A lone tryptophan lies among the helices of the target, a DUF4142 domain-containing protein from Polyangium (possibly one domain of it). Around it runs a surface of leucines, small residues and charged side chains, which a helical minibinder of 73 residues is modelled to cover. All structures and outcomes here come from computational prediction, and real binding may differ.

Target sequence: MNKFFMAIMLATMGMSSVALAETPEEEAAAELAVAYDDAQFVKAAASSNLWSVKAARLAVRLAKNSKVEALALQDLAEHVNVTEGIEALAGKFGVEMPTELEPLGESLFQRLSNLQGNRFDRAYLHTVIESHRYDVAILSLALSSSRDADVKAFAEKNLPILRGHLDAAQEILRTLPQE

Starting binder: DDDEEMIEEIKEVKKAISKIYKKLMAKLKEKLKNESDPEKKKKIKKMISETFYIAQQLLFLIRLMLALLKERS

A model of the two together, with the target as the first chain:
């Protein structure tokens, strides 16, 4: 596969344009593709997944809107399953699974936890949208860049699930009151 | 207003992180290209991979911060 097709694949997976780098952000994305490493992917996925599990668990308890609660339950169940897949990859690549959020992540979690009602629902959905955009981007990079069959299988399995959650969060957010 | 100004300042921080990341990565790639010792090349490759992870984590957390700031009353 030549560099032109590689650039198109990365751009269509939600990464900035890479091989056609016309901006500093596009050049950075091209350099990310060169720097890909399975162990670092597993670390990034584990960190993001920990946020998603904690945020979804919180939303199951705090969501006011029934569609938000239903999404949180579904997101929690799916990210708990993702944890098992990440643990297997972590064992393979010698990655330590995180048990706590980083200090900034914990601070952001506390800010989310202090919201109520419609404001909580909207904030939670915004965090779902952003975290799933991130997850889609890093799994897409892993799928296109990894030479490890288990990493590729993990990415192939979870990408459509994550895209589905992203789309659902965006749809629910459009139906909530704006305040 | 203050919230809108804070959001714009955080967006500028995000751009600065991306620029610093690009400069650091370019330097590490140049060092890798000019290095002939296999053991030192392996160490530089590890630094490149760790720099990728740190940048991604910072940018991920900034995305969450912007998401939470949008829902202020």
């Amino acid at each position: 596969m030549n560099k032109f097709f590689m650039a198109i694949m990365l751009a269509t997976m939600g990464m900035s344009s890479v091989a056609l780098a016309e901006t500093p952000e596009e050049e950075a994305a091209a350099e990310l593709a060169v720097a890909y490493d399975d162990a670092q992917f597993v670390k990034a996925a584990a960190s993001s997944n920990l946020w998603s599990v904690k945020a979804a668990r919180l939303a199951v308890r705090l969501a006011k809107n029934s569609k938000v609660e239903a999404l949180a339950l579904q997101d929690l169940a799916e990210h708990v399953n993702v944890t098992e897949g990440i643990e297997a990859l972590a064992g393979k690549f010698g990655v330590e699974m995180p048990t706590e959020l980083e200090p900034l992540g914990e601070s952001l979690f506390q800010r989310l936890s202090n919201l109520q009602g419609n404001r909580f629902d909207r904030a939670y959905l915004h965090t779902v949208i952003e975290s799933h955009r991130y997850d889609v981007a890093i799994l897409s990079l892993a799928l296109s860049s990894s030479r490890d069959a288990d990493v590729k299988a993990f990415a192939e399995k979870n990408l459509p699930i994550l895209r589905g959650h992203l789309d659902a969060a965006q749809e629910i957010l459009r139906t909530l009151p704006q305040e | 207003d203050d919230d809108e100004e804070m959001i714009e300042e955080i967006k500028e921080v995000k751009k600065a992180i991306s620029k610093i990341y690009k400069k650091l990565m370019a330097k590490l790639k140049e060092k890798l290209k000019n290095e002939s010792d296999p053991e030192k090349k392996k160490k530089i490759k590890k630094m490149i991979s760790e720099t990728f992870y740190i940048a991604q984590q910072l940018l991920f957390l900034i995305r969450l911060m912007l998401a939470l700031l949008k829902e202020r009353s």

The binder lays its second helix along the site. Its Phe52 and Tyr53 sit near the target's Ala35 and Gln40, its Phe60 and Leu64 meet the target's Trp51, and its Leu68 reaches the target's Leu108 and Leu112. Every mutation is in the binder and is made on the best design so far.

## Design 1: S49L and R63Y

The complex with the S49L, R63Y variant is predicted to be less tight than the starting one. Binder Ser49 lay against target Asp37, and binder Arg63 formed a salt bridge with target Glu130. Neither replacement offers a complementary charge, but the variant cannot be placed reliably, so the cause is uncertain.

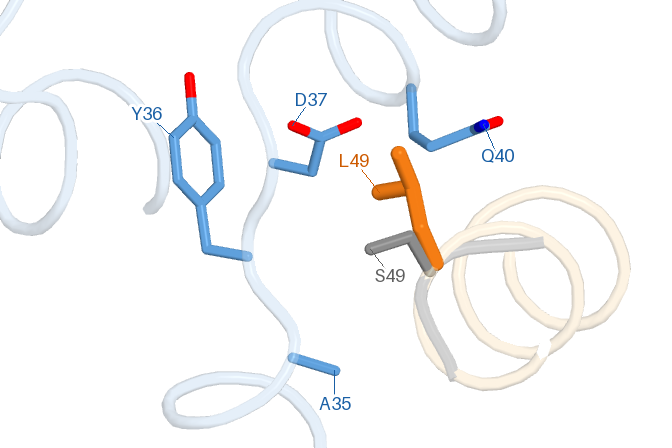
S49L laid onto the earlier pose near target Ala35, Tyr36, Asp37 and Gln40, with the old side chain gray, the new one orange and target residues blue. These views use one predicted model apiece and draw its polar contacts as dashes; the text counts only contacts that most of the models share.

## Design 2: L68F and K70L

Predicted binding after L68F and K70L remains comparable. Phe68 keeps the leucine's contacts with the target's Leu108, Leu112 and Thr127 and adds its Arg111, while Leu70 settles against target His126, which the lysine only grazed. The binder shifts, trading contacts elsewhere, and neither mutation is kept.

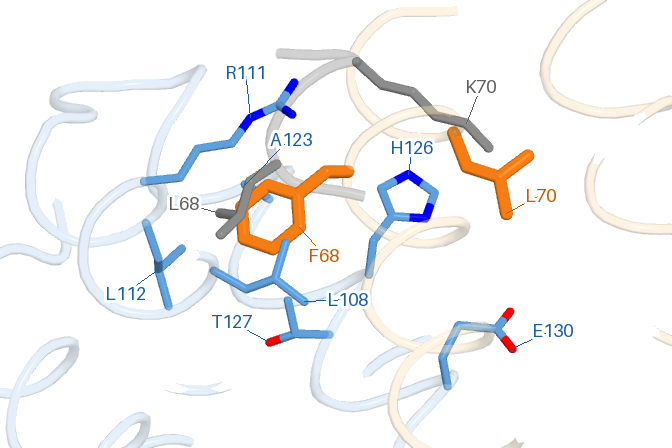
L68F and K70L beside target Leu108, Arg111, Leu112, His126 and Thr127.

## Design 3: R63F

If R63F is tested, it should come out behind the starting design. The ring still touches target Glu130 but cannot form the arginine's salt bridge. New contacts in the shifted pose apparently do not make up for the lost charge pair.

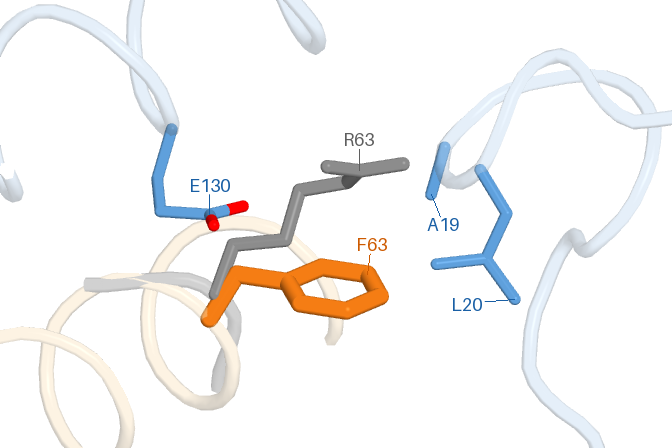
R63F with target Ala19, Leu20 and Glu130.

## Design 4: Y53V

The Y53V variant is expected to bind less tightly than the starting design. Tyrosine spanned the target's Gln40, Lys43 and Ala44, whereas the short valine reaches only Gln40. Binder Gln57 also loses its hydrogen bond to target Ser47, suggesting that the ring helps seat this stretch of helix.

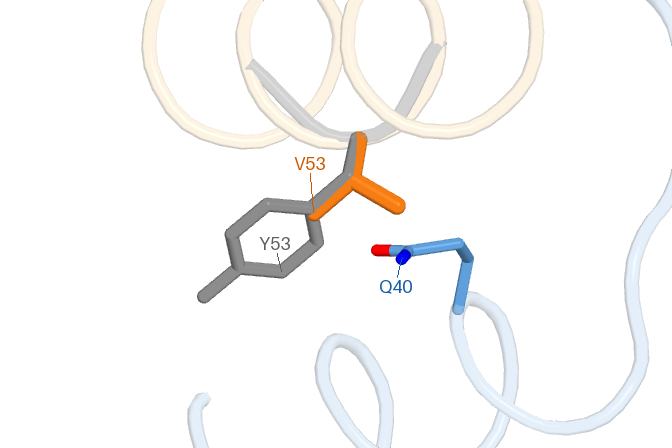
Y53V near target Gln40, with the old binder laid onto the new pose.

## Design 5: Y53P and L61M

Modelled binding deteriorates after Y53P and L61M. They replace the same tyrosine and the binder leucine resting on target Leu104, and no dependable pose emerges. Proline both removes the ring and disrupts helical hydrogen bonding, making it a plausible cause, though its effect is not isolated.

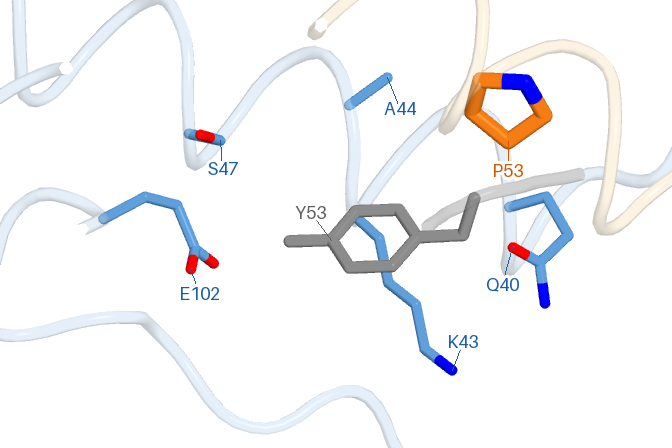
Y53P with target Gln40, Lys43, Ala44, Ser47 and Glu102.

## Design 6: S73D

If tested, S73D should finish level with the starting design. The binder's terminal serine only brushed target Arg119, and aspartate merely brushes that residue and target Leu115. No salt bridge forms, and the serine stays.

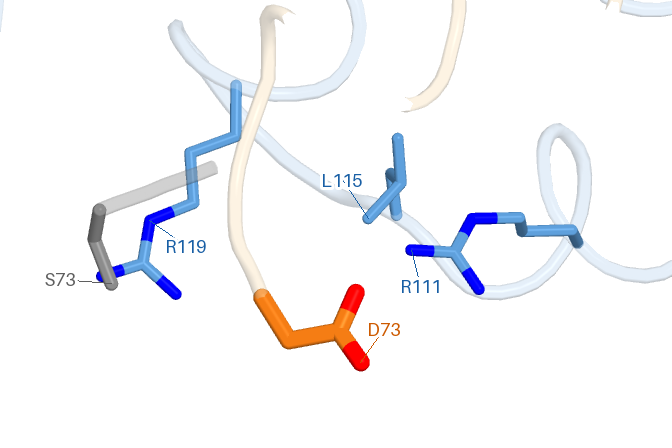
S73D near target Arg111, Leu115 and Arg119, with the old binder laid onto the new pose.

## Design 7: M65A

The M65A complex is predicted to be far tighter than the starting one. Methionine lay against the target's Leu104 and Leu108, and alanine keeps only Leu108. As the pose shifts, binder Lys29 gains a salt bridge with target Glu31, binder Ser49 hydrogen-bonds to the backbone of target Ala35, and binder Tyr53 exchanges target Lys43 for Phe41. The bulky methionine may have kept the helix from settling. M65A is carried forward.

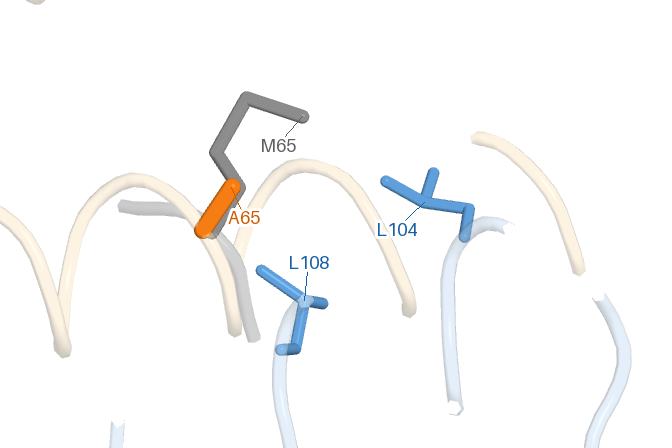
M65A beside target Leu104 and Leu108.

## Design 8: K14R and L59F

Predicted binding after K14R and L59F falls far below that of the M65A design. Neither original residue had a steady target contact. Arg14 still has none, and Phe59 only skims target Glu31. The binder adopts a different pose, which these contacts do not explain.

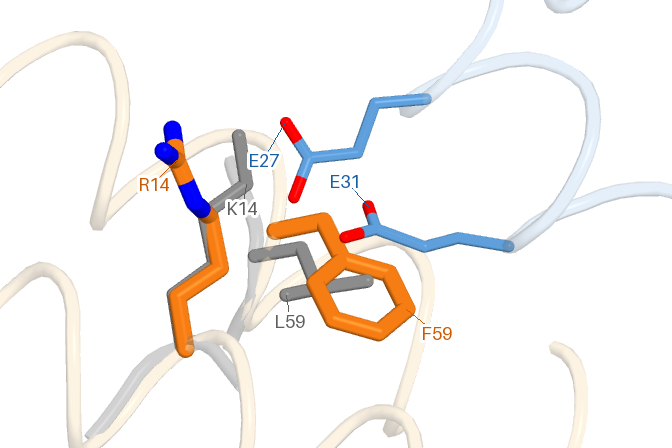
L59F and K14R, with target Glu27 and Glu31 drawn and the old binder laid onto the new pose.

## Design 9: K29I and S73E

If tested together, K29I and S73E should trail the best design so far by a wide margin. Isoleucine gives up the salt bridge to target Glu31 and scarcely reaches target Val34, while Glu73 stays peripheral, as the serine was. Binder Ser49 also loses its hydrogen bond. The missing lysine is the likelier cause, although the pair is not separated.

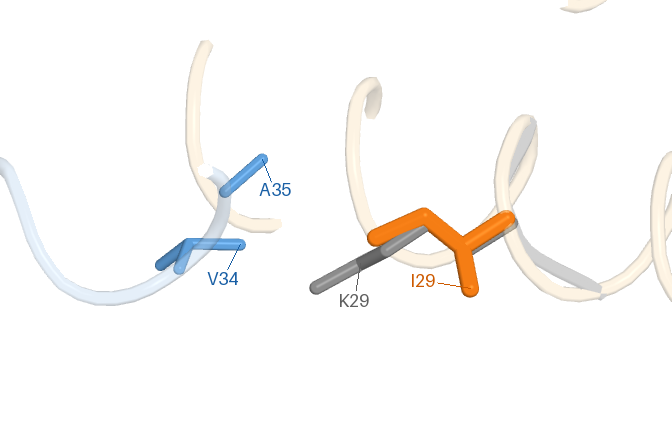
K29I near target Val34 and Ala35, with the old binder laid onto the new pose.

## Design 10: L59F

With L59F alone, the complex is expected to be less tight than the best design so far. Neither leucine nor phenylalanine holds a steady contact with the target. The pose shifts, but the contacts offer no reason for the loss.

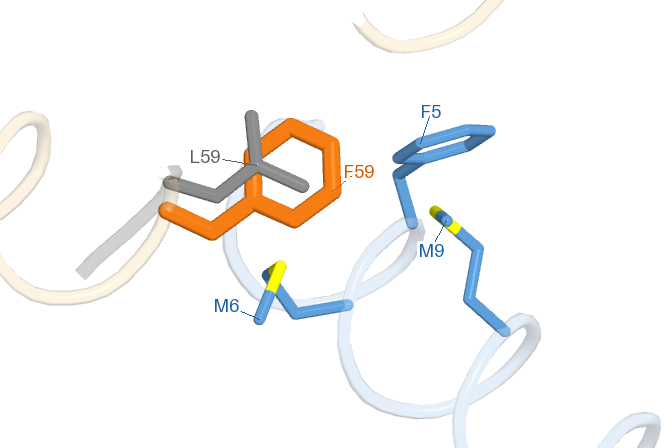
L59F with target Phe5, Met6 and Met9.

## Design 11: Y53L and R72K

Computed binding deteriorates sharply after Y53L and R72K. Tyrosine covered the target's Tyr36, Gln40, Phe41 and Ala44, but leucine retains only Gln40. Arg72 sat near the like-charged target Arg111 and made a backbone hydrogen bond to target Arg119, whereas lysine hardly meets either. Both mutations remove contacts, and the first echoes Y53V.

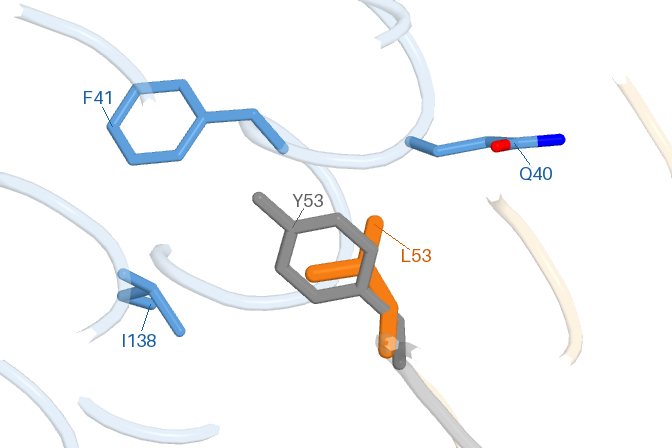
Y53L near target Gln40, Phe41 and Ile138, with the old binder laid onto the new pose.

## Design 12: F52L

If F52L is tested, it should draw level with the best design so far. Phenylalanine touched the target's Leu32, Ala35 and Leu141, and leucine keeps only Ala35. Gains elsewhere, such as binder Gln56 against target Tyr134, may compensate. Phe52 is retained.

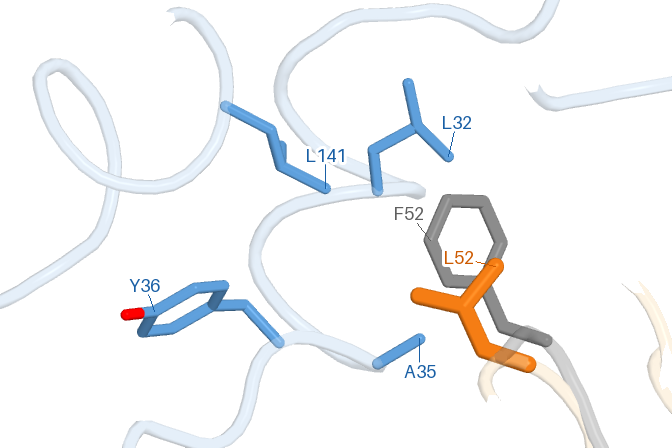
F52L beside target Leu32, Ala35, Tyr36 and Leu141.

## Design 13: S49L

The S49L variant is predicted to bind far less tightly than the best design so far. Leucine touches the target's Ala35, Tyr36, Asp37 and Gln40 but cannot make the serine's hydrogen bond to the Ala35 backbone. Binder Phe52, Phe60 and Leu68 each lose a contact, suggesting that the added bulk unseats the helix.

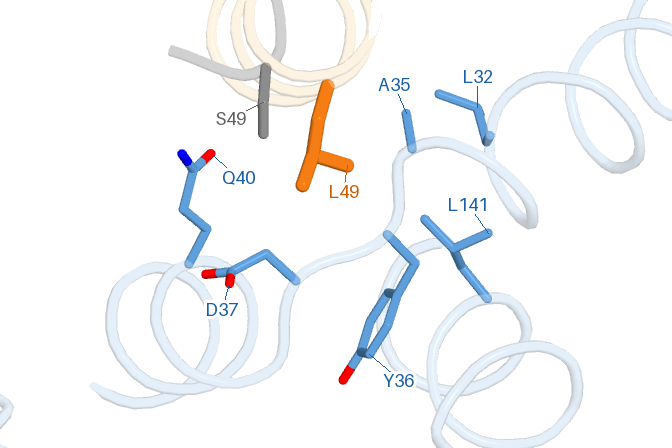
S49L among target Ala35, Tyr36, Asp37 and Gln40.

## Design 14: F60H and E71G

Predicted binding improves after F60H and E71G. Histidine keeps the phenylalanine's contacts with the target's Ser131 and Tyr134 and adds a hydrogen bond to its Glu130, so a polar ring seems to suit this spot. Glycine surrenders a salt bridge to target Arg122 and close contact with target Ala123 and His126, while binder Arg72 comes to rest on target Leu115. Neither mutation can be credited alone, and both are carried forward with M65A.

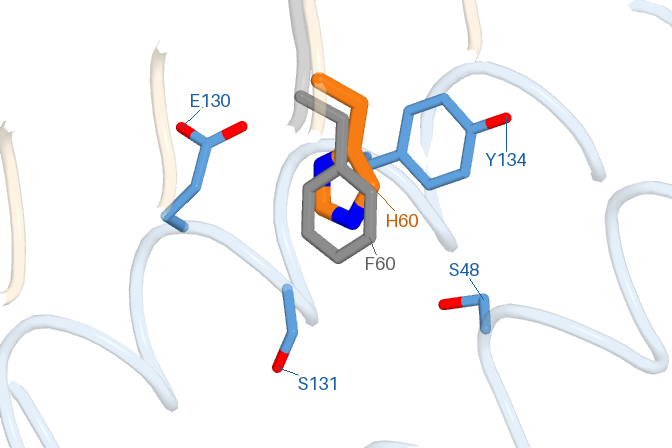
F60H beside target Ser48, Glu130, Ser131 and Tyr134.

## Design 15: A67G

If tested, A67G should fall well behind the best design so far. Alanine's methyl group rested on target His126, which glycine only grazes, and binder His60 loses its hydrogen bond to target Glu130. Glycine may both leave a gap and loosen the helix.

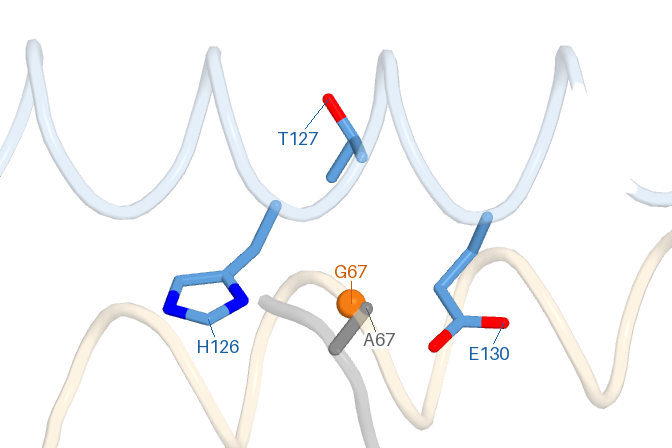
A67G near target His126, Thr127 and Glu130.

## Design 16: R63F

Here the R63F complex is expected to be much less tight than the best design so far. Arginine both lay against target Glu130 and paired with its charge, and without it the binder has no reliable placement. This agrees with design 3 in suggesting that the salt bridge matters.

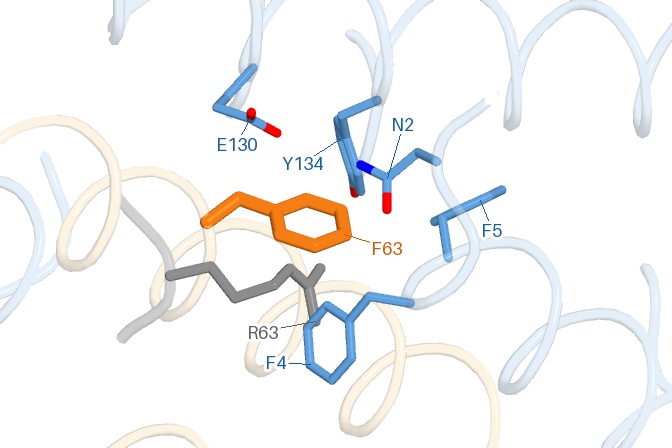
R63F with target Glu130 and Tyr134, alongside target Asn2, Phe4 and Phe5.

## Design 17: L59F

On this background, modelled binding after L59F remains comparable to the best design so far. Again, neither side chain steadily touches the target. The earlier penalty does not recur, for no reason evident in the contacts, and Leu59 stays.

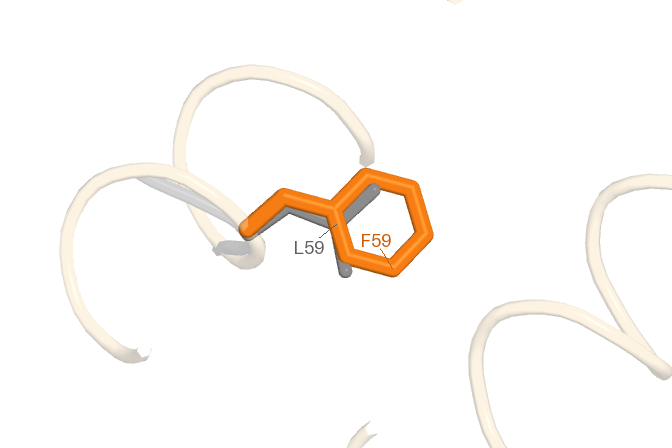
L59F, with no target residue close enough to be drawn.

## Design 18: K14R and R63F

If K14R and R63F are tested together, they should come out far behind the best design so far. Binder Lys14 had no steady target contact, whereas Arg63 held target Glu130, and the variant's pose is uncertain. R63F alone gave a large predicted loss, so K14R need not be involved.

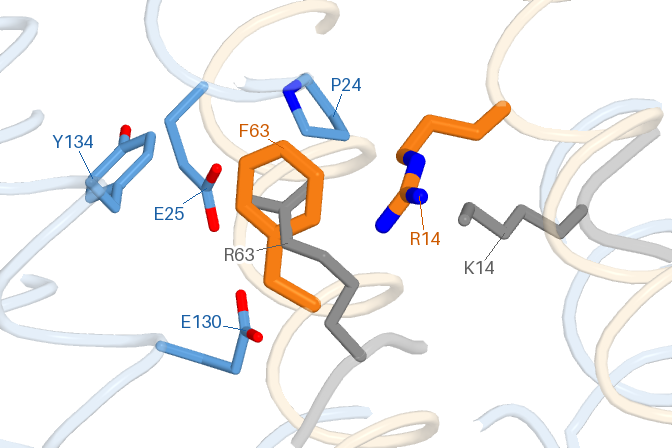
R63F and K14R, with target Pro24, Glu25, Glu130 and Tyr134 drawn.

## What the target wants

Design 14 is the best overall, carrying F60H, M65A and E71G. It is predicted to bind far better than the starting design, with a confidently modelled interface.

Final binder: DDDEEMIEEIKEVKKAISKIYKKLMAKLKEKLKNESDPEKKKKIKKMISETFYIAQQLLHLIRLALALLKGRS

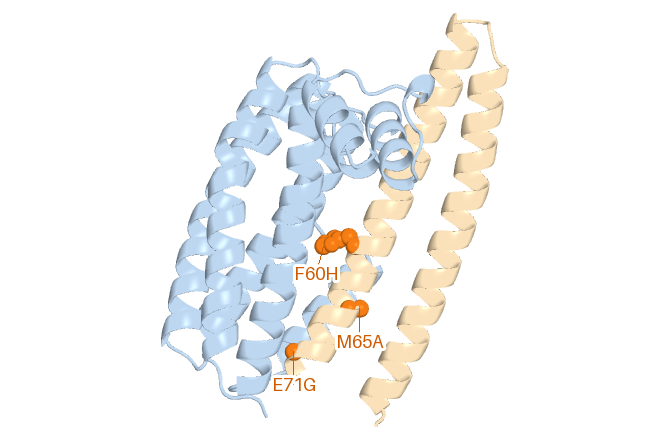
The final complex, with the target pale blue, the binder pale orange and the side chains that differ from the start as orange spheres.

The predictions favor a hydrophobic stripe along the binder's second helix, with Leu61, Leu64 and Leu68 covering the target's Leu104, Trp51, Leu108 and Leu112. Beside it, alanine is strongly preferred to methionine at binder position 65 and to glycine at 67. Binder position 53 favors a large aromatic side chain over target Gln40 and Phe41, while position 52 accepts phenylalanine or leucine.

The favored polar contacts are binder Arg63 with target Glu130, and the small binder Ser49 with the backbone of target Ala35. Binder His60 at target Glu130 and binder Lys29 at target Glu31 also appear useful, though the evidence comes from paired mutations. The models argue against removing these charge pairs, crowding positions 49 and 65, or shrinking positions 53 and 67. Changes at binder positions 14, 59 and 73 bring no predicted gain.